# A minibinder on the groove and flanks of a PDZ domain

The surface this binder covers begins at a groove between a strand and a helix, spreads over the neighbouring strands and loops, and reaches segments near both ends of the target chain. The target is a PDZ domain-containing protein from Clupeocephala, and the binder has 72 residues.

Target sequence: MSPPLAMWEREAVVVELEKGESGLGFSILDYQVSHTDASKTVLVIRSLVPGGVADKDGRLLPGDRLMFVNETDLEGSSLDYAVHVLKSTGYGPVRIGVAKPLPVSRLLIVCVHSFAKFRL

Starting binder: QPLGSSMILTYIGEDGQPRELLIDDNHDVQLPDDPDEPFAIYIVFDRVANEVRVFRYDKATGEVTEPPSRLV

Backbone model:
Amino acid sequence: MSPPLAMWEREAVVVELEKGESGLGFSILDYQVSHTDASKTVLVIRSLVPGGVADKDGRLLPGDRLMFVNETDLEGSSLDYAVHVLKSTGYGPVRIGVAKPLPVSRLLIVCVHSFAKFRL
Amino acid sequence: QPLGSSMILTYIGEDGQPRELLIDDNHDVQLPDDPDEPFAIYIVFDRVANEVRVFRYDKATGEVTEPPSRLV
Repeated sequence: MSPPLAMWEREAVVVELEKGESGLGFSILDYQVSHTDASKTVLVIRSLVPGGVADKDGRLLPGDRLMFVNETDLEGSSLDYAVHVLKSTGYGPVRIGVAKPLPVSRLLIVCVHSFAKFRL
Repeated sequence: QPLGSSMILTYIGEDGQPRELLIDDNHDVQLPDDPDEPFAIYIVFDRVANEVRVFRYDKATGEVTEPPSRLV
């Protein structure tokens, strides 16, 4: 189980989507959050398919952390496993648990300069 | 940094080619900061495109990369 992430709320929000022939209508990515456990990953919604099921529902948003689907816990799971689970759900209602991102500050030059190739 | 300025993030795309992302007032950036981590992770929320981009900075090499995403 991953340690709590300061960048997201701890409480899950459960969204129920009606999966149809076109799928759930969002894309996900992963990233690692800790060097002490390199196998730890966080699954994040990258984007919504315009007009797709998730987009029409309106509760899932880019930046949400994917925590579980139906009865399956996805915390710490690989991207491939999560995709397999999501694509393996049948048509009809799918319960998706997400954590909403905490409010963020705008980029600070000092932090950016230390770690990334930003230029003005 | 001027308030309300824009910045350019340079990174290596999936095809191995250098790419640029303009980050401006339509973006919010989260930066988890752990000085003991070998990598820095940048999460960029793009409000116009309605998407998030994630970048990994390798502190040993200076390389910035973007992992792929999967549609479901």

All structures and effects on binding described here are computed, not measured. Each step makes one edit to the incumbent, the best design so far.

At the start, binder Arg70, Leu71 and Val72 lie in the groove, with backbone hydrogen bonds to target Leu24, Phe26 and Ile28. The binder's middle strands cover target Met7 and Tyr31, and its first strand lies along the target's C-terminal tail.

## The target's tail and the rim of the groove

Step 1 is Tyr57→Arg, with no predicted departure from the incumbent. Both side chains rest against target Phe115. Elsewhere, binder Met7 gains target Val112, while binder Leu9 loses target Phe118, and binder Ile8 and Glu20 lose a backbone hydrogen bond and a salt bridge to target Arg119. These tail contacts appear exchangeable.

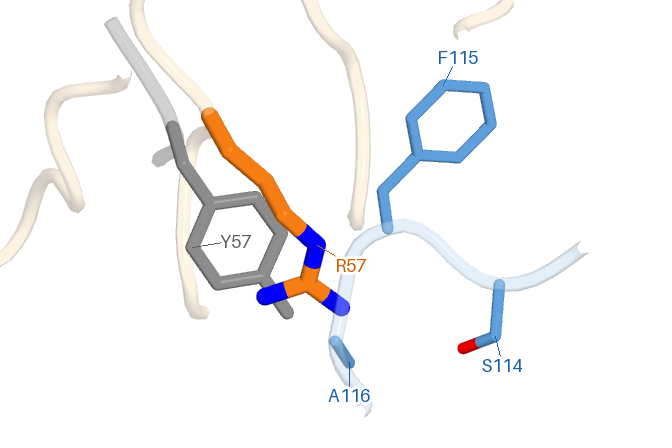
Tyr57→Arg near target Ser114, Phe115 and Ala116, with the old side chain gray, the new one orange and target residues blue. These views use one predicted model apiece and draw its polar contacts as dashes; the text counts only contacts that most of the models share.

In step 2, the modelled effect of Pro68→Met on binding is neutral. Proline only grazes target Leu29 and Leu79, and the longer methionine does no more. Binder Met7 picks up target Val110, but the starting design stays.

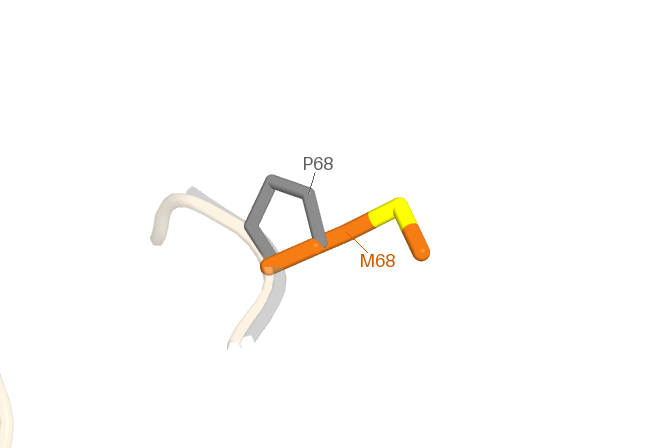
Pro68→Met, with no target residue close enough to be drawn.

Step 3, Thr10→Ser, gives a binder predicted to be equivalent to the incumbent. Threonine brushes target Lys117, whereas serine forms a backbone hydrogen bond with it. That extra bond to the tail brings no clear benefit, and the edit is dropped.

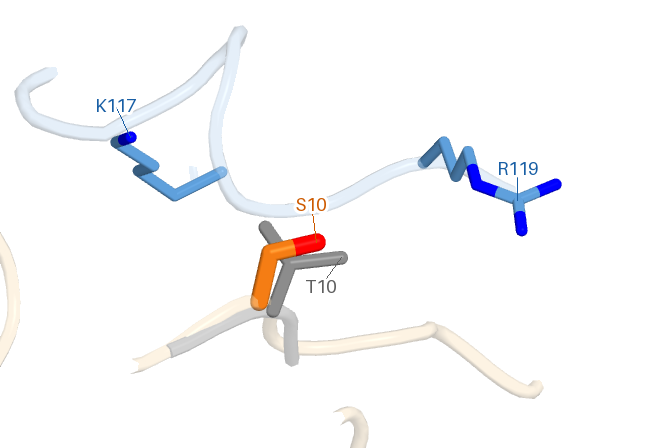
Thr10→Ser beside target Lys117 and Arg119.

Arg70→Glu, in step 4, leaves predicted binding where it was. Arginine forms a salt bridge with target Asp80 but also sits near the positive target Lys87. Glutamate has neither interaction, yet keeps the backbone bond to target Ile28 and the contacts with target Leu79 and Val83. The charge effects may cancel, or may simply matter little. Arg70 stays.

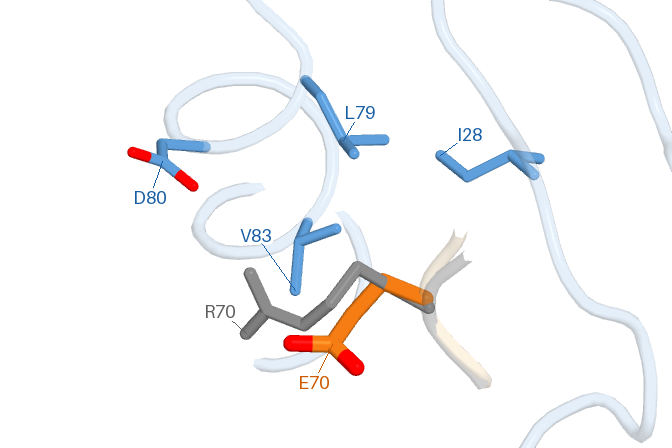
Arg70→Glu among target Ile28, Leu79, Asp80 and Val83.

Step 5, Asp25→Gln, brings no change in expected affinity. Aspartate is only marginally in reach of target Arg106, and glutamine has no stable partner. There is apparently little to lose here, and the edit is not kept.

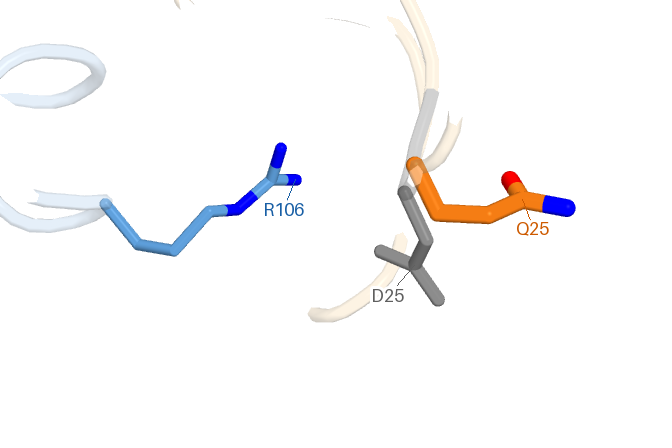
Asp25→Gln near target Arg106.

## The surface around target Met7 and Tyr31

In step 6, the predicted effect of Pro32→Ile is strongly positive. Proline, in the binder's third strand, touches target Met7, and isoleucine reaches both Met7 and target Tyr31. Elsewhere, binder Asp28 forms a salt bridge with target Arg106, binder Val29 meets target Ile109, and binder Phe39 meets target Gln32.

Proline lacks a backbone NH and restricts strand geometry, while β-branched residues such as isoleucine favor strands. A better-formed strand presenting a hydrophobic side chain is a plausible explanation. This design becomes the incumbent.

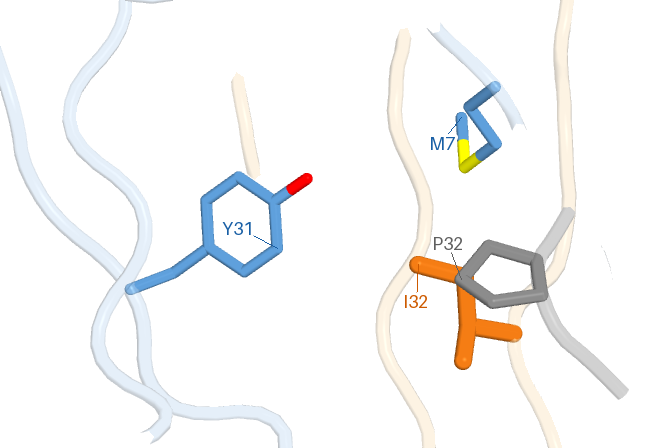
Pro32→Ile beside target Met7 and Tyr31.

Step 7, Pro67→Leu, yields a binder modelled as improved. Proline only skims target Asp30, whereas leucine extends from its loop to target Tyr31, whose ring offers a suitable nonpolar surface. Binder Ser69 gains target Arg46, and binder Tyr42 trades a hydrogen bond to target His113 for contact with target Phe115. The recent links to target Arg106 and Ile109 disappear, so they seem dispensable. Covering Tyr31 probably helps, and Leu67 is carried forward with Ile32.

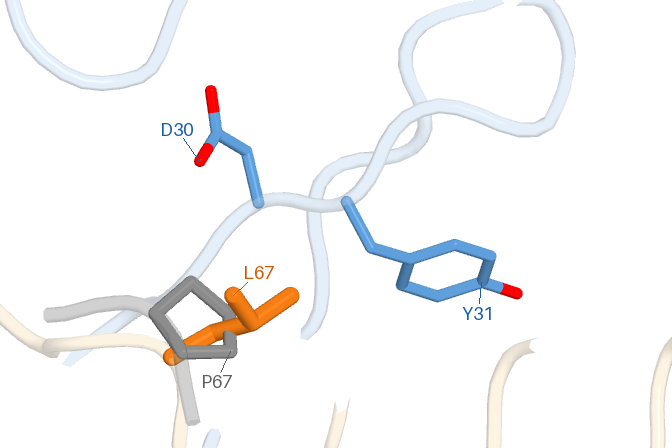
Pro67→Leu next to target Asp30 and Tyr31.

In step 8, Glu37→Gln does not shift computed binding. Both residues touch target Ser34 and form hydrogen bonds with target His35, including its backbone, and glutamine adds target Val33. Since the neutral amide preserves those bonds, the charge seems unnecessary. The incumbent keeps glutamate.

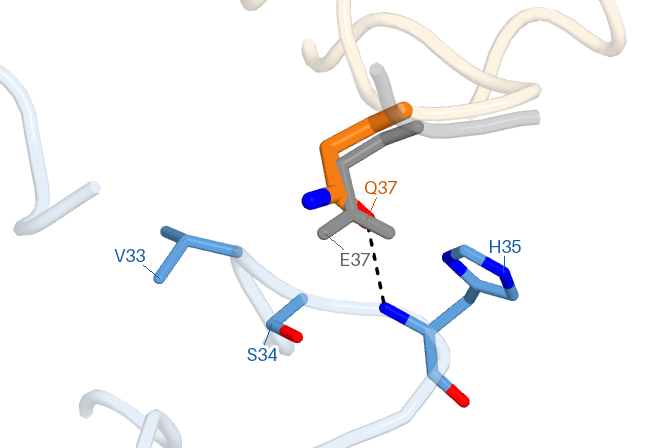
Glu37→Gln along target Val33, Ser34 and His35.

Step 9 places Met7→Ala in the binder, and predicted affinity holds level. This methionine now makes only glancing contact with target Leu120, and alanine makes no lasting contact. Binder Tyr42 also loses target Phe115, again suggesting that individual tail contacts count for little. The edit is set aside.

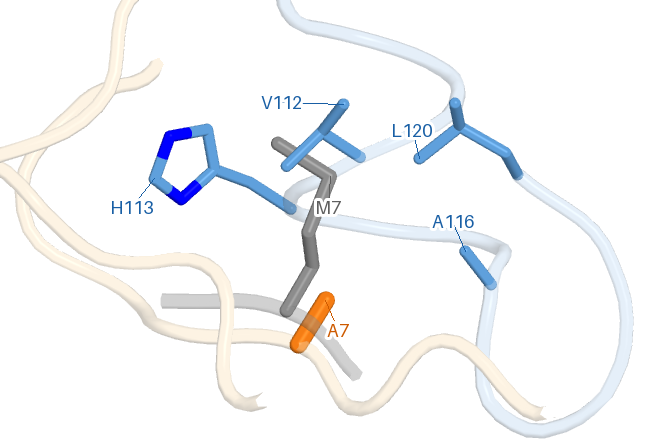
Binder Met7→Ala near target Val112, His113, Ala116 and Leu120.

The expected effect of Ile41→Leu, in step 10, is neutral. Either isomer lies against target Tyr31. Binder Gln30 gains target Leu5 and binder Glu51 gains contact with target Arg46, while binder Ile32 loses target Met7 and Tyr31 and binder Tyr42 loses target Phe115. The patch seems able to rearrange without cost, which cautions against crediting step 6 to any single contact. Ile41 remains.

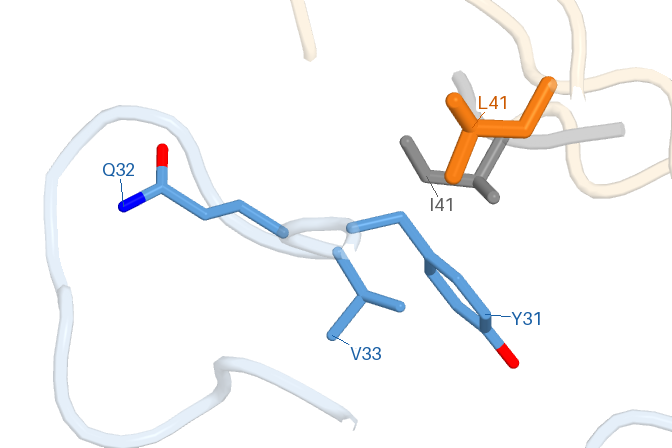
Ile41→Leu beside target Tyr31, Gln32 and Val33.

Step 11, Gln30→Glu, is predicted to bind as well as the incumbent. Glutamine lightly touches target Met7 and Val104, while glutamate settles against Met7, and binder Tyr42 again loses target Phe115. The new charge finds no salt bridge, and the edit is not adopted.

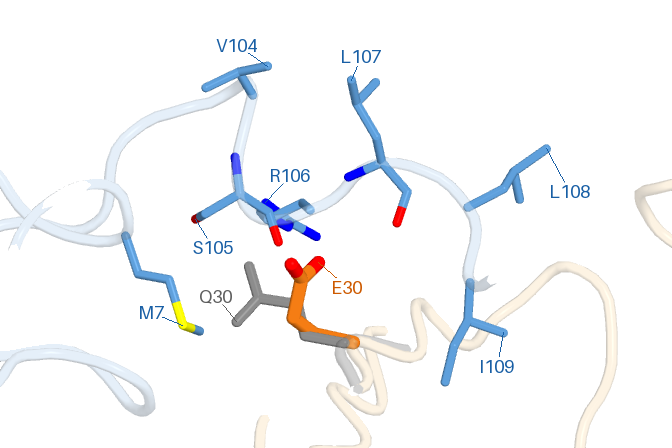
Gln30→Glu near target Met7 and the stretch from Val104 to Ile109.

## The flanks near target Val104 and Arg46

Asp28→Phe, in step 12, leaves modelled binding unchanged. Aspartate has no persistent partner in the incumbent, and the phenylalanine ring reaches target Val104. A new hydrophobic contact is evidently not enough by itself, so Asp28 stays.

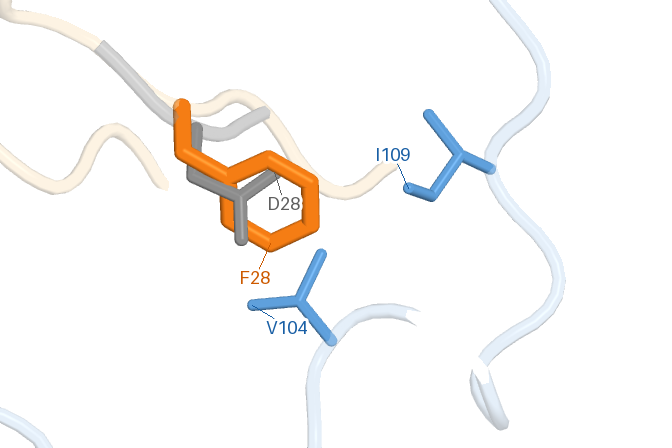
Asp28→Phe near target Val104 and Ile109.

Step 13, Asn50→Lys, is level with the incumbent in predicted affinity. Asparagine sits against target Pro62, while lysine only brushes Pro62 and target Arg46 and Ser47. Its flexible side chain may keep the added positive charge clear of Arg46. The edit is dropped.

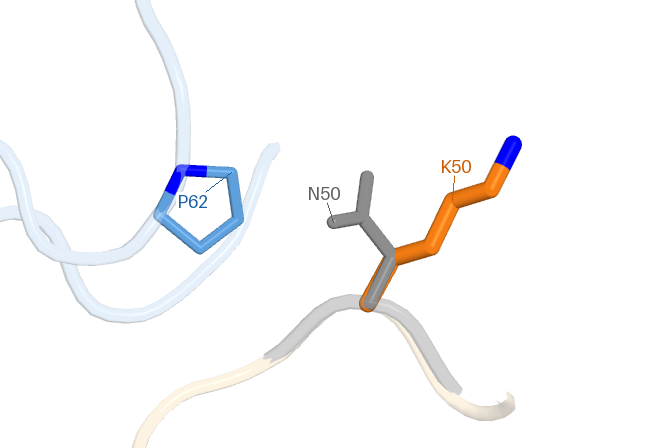
Asn50→Lys beside target Pro62.

In step 14, the computed effect of Arg53→Pro is positive. Arginine holds a positive charge close to target Arg46, whereas the uncharged proline just grazes it. Binder Glu51 gains contact with Arg46, binder Val52 with target Gly63 and binder Ile43 with target Met7, while binder Tyr42 loses target Phe115. Relief of repulsion is a likely cause, though proline may also stiffen the loop, and this edit cannot separate the two. Pro53 joins Ile32 and Leu67 in the incumbent.

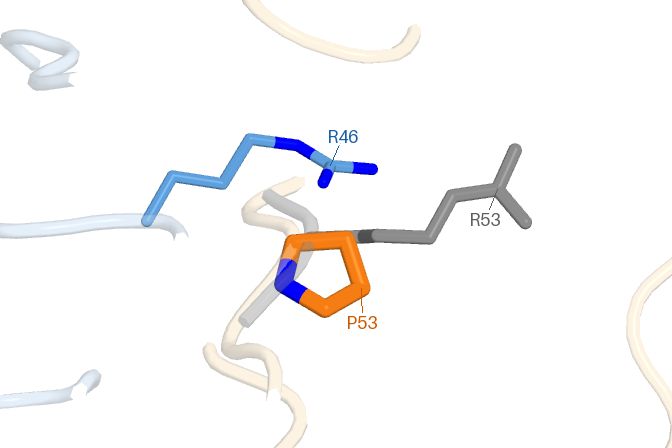
Arg53→Pro next to target Arg46.

## The binder's chain ends and third strand

Step 15, Leu3→Val, produces a binder expected to match the incumbent. Leucine has only a faint contact with target Leu107, and the shorter valine has no steady one. This position seems peripheral, and leucine stays.

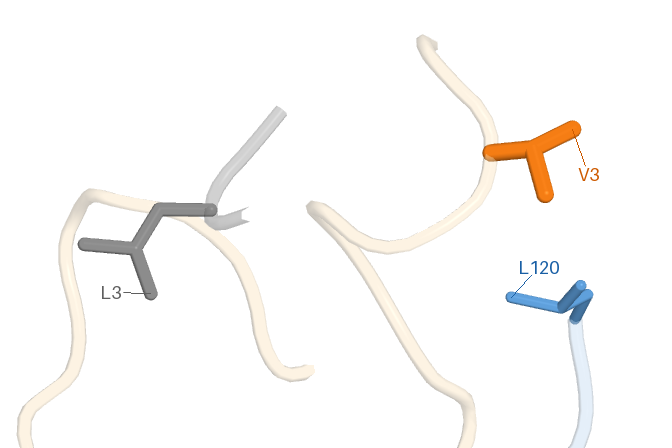
Leu3→Val near target Leu120, with the old binder laid onto the new pose.

In step 16, Ser69→Asn leaves predicted binding as it stands. Both residues touch target Leu29 and Arg46, and asparagine adds a hydrogen bond to target Ser27. Such a bond may do little more than replace one to water. Ser69 is retained.

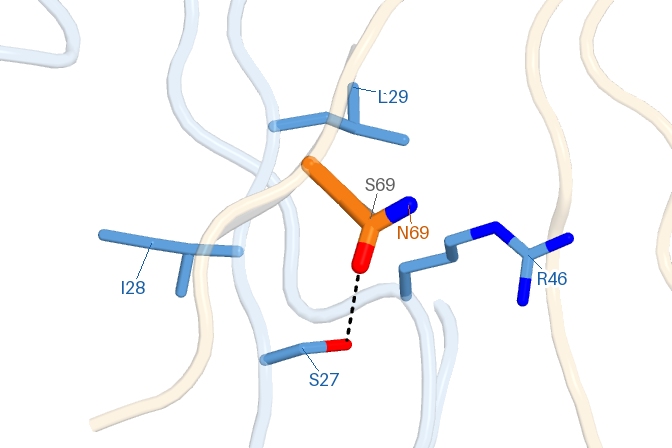
Ser69→Asn among target Ser27, Ile28, Leu29 and Arg46.

Step 17, Leu9→Pro, brings a decline in predicted affinity. Leucine, in the binder's first strand, lies against target Phe118. Proline has no stable contact, and the binder's pose shifts. The same Phe118 contact vanishes without cost in step 1, so disruption of the strand by proline is the likelier cause. The edit is rejected.

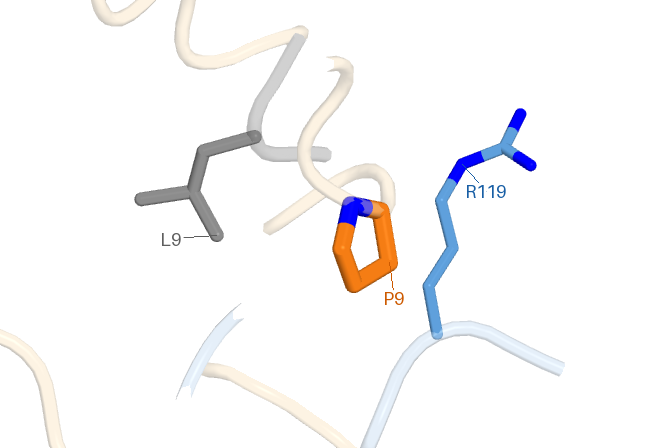
Leu9→Pro near target Arg119, with the old binder laid onto the new pose.

The modelled effect of Leu71→Met, in step 18, is neutral. Leucine touches target Phe26, and methionine keeps that contact while reaching target Ser27 and Val49. Meanwhile, binder Gln30 loses target Val104 and binder Ile43 loses target Met7. Either hydrophobic side chain appears adequate, and Leu71 stays.

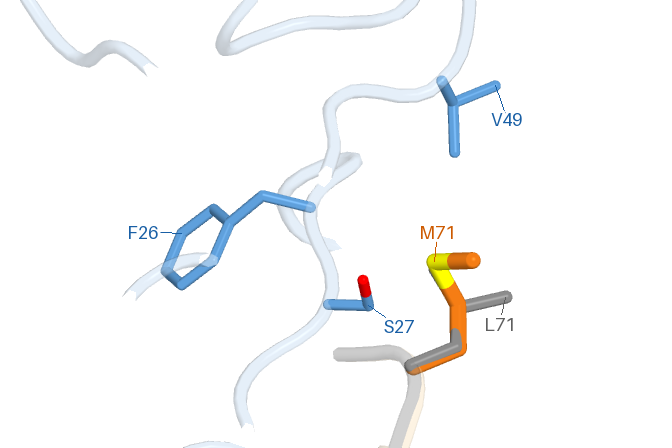
Leu71→Met beside target Phe26, Ser27 and Val49.

Step 19, Ile32→Val, is predicted to perform like the incumbent. Isoleucine touches target Met7, Tyr31 and Val33, while valine retains only Met7. The longer reach therefore seems unnecessary, which supports the idea that step 6 owes its gain to replacing proline with a hydrophobic, strand-favoring residue. Ile32 is kept.

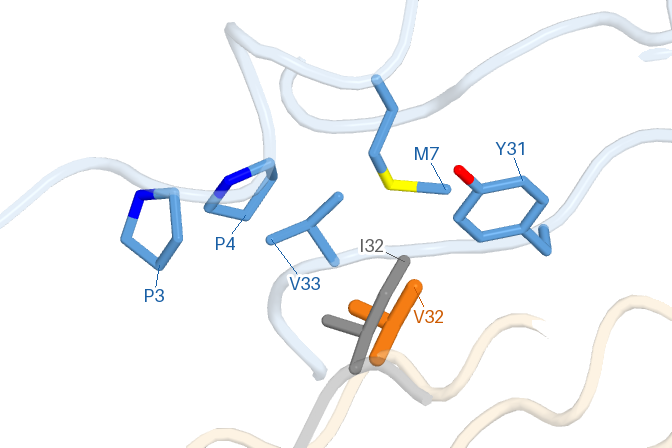
Ile32→Val near target Met7, Tyr31 and Val33.

## The complex as a whole

The best design is the incumbent from step 14, carrying Pro32→Ile, Pro67→Leu and Arg53→Pro. It is predicted to bind far better than the start, with a confidently modelled interface.

Final binder: QPLGSSMILTYIGEDGQPRELLIDDNHDVQLIDDPDEPFAIYIVFDRVANEVPVFRYDKATGEVTELPSRLV

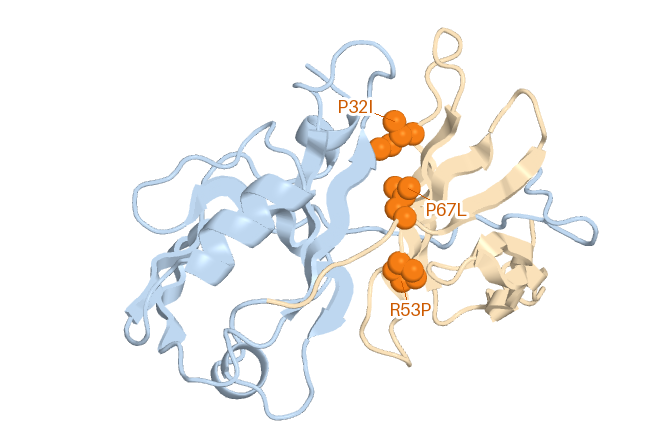
The final complex, with the target pale blue, the binder pale orange and side chains that differ from the start as orange spheres.

## What this target wants from a binder

The predictions favor hydrophobic cover over target Met7 and Tyr31. That means isoleucine or valine at binder position 32, leucine at 67, and isoleucine or leucine at 41, with binder Ile43 and Val54 completing the patch.

In the groove, the modelled binder keeps its C-terminal backbone bonded to target Leu24, Phe26 and Ile28. Binder Val72 sits among target Phe26, Val83, Leu86 and Lys87, although no step tests a replacement. Position 71 accepts leucine or methionine, and position 70 accepts either charge.

Beside target Arg46, the predictions favor uncharged proline over arginine at binder position 53. In the final model, binder Glu51 and Glu66 form salt bridges with Arg46, and binder Val52 bonds to its backbone.

The features to avoid are proline at binder strand positions 9 and 32 and, probably, a positive charge held close to target Arg46. Proline has to be judged site by site, since it is favored at loop position 53 but not at 67. Extra hydrogen bonds at the margins and reshuffled contacts with the target's tail bring no predicted gain.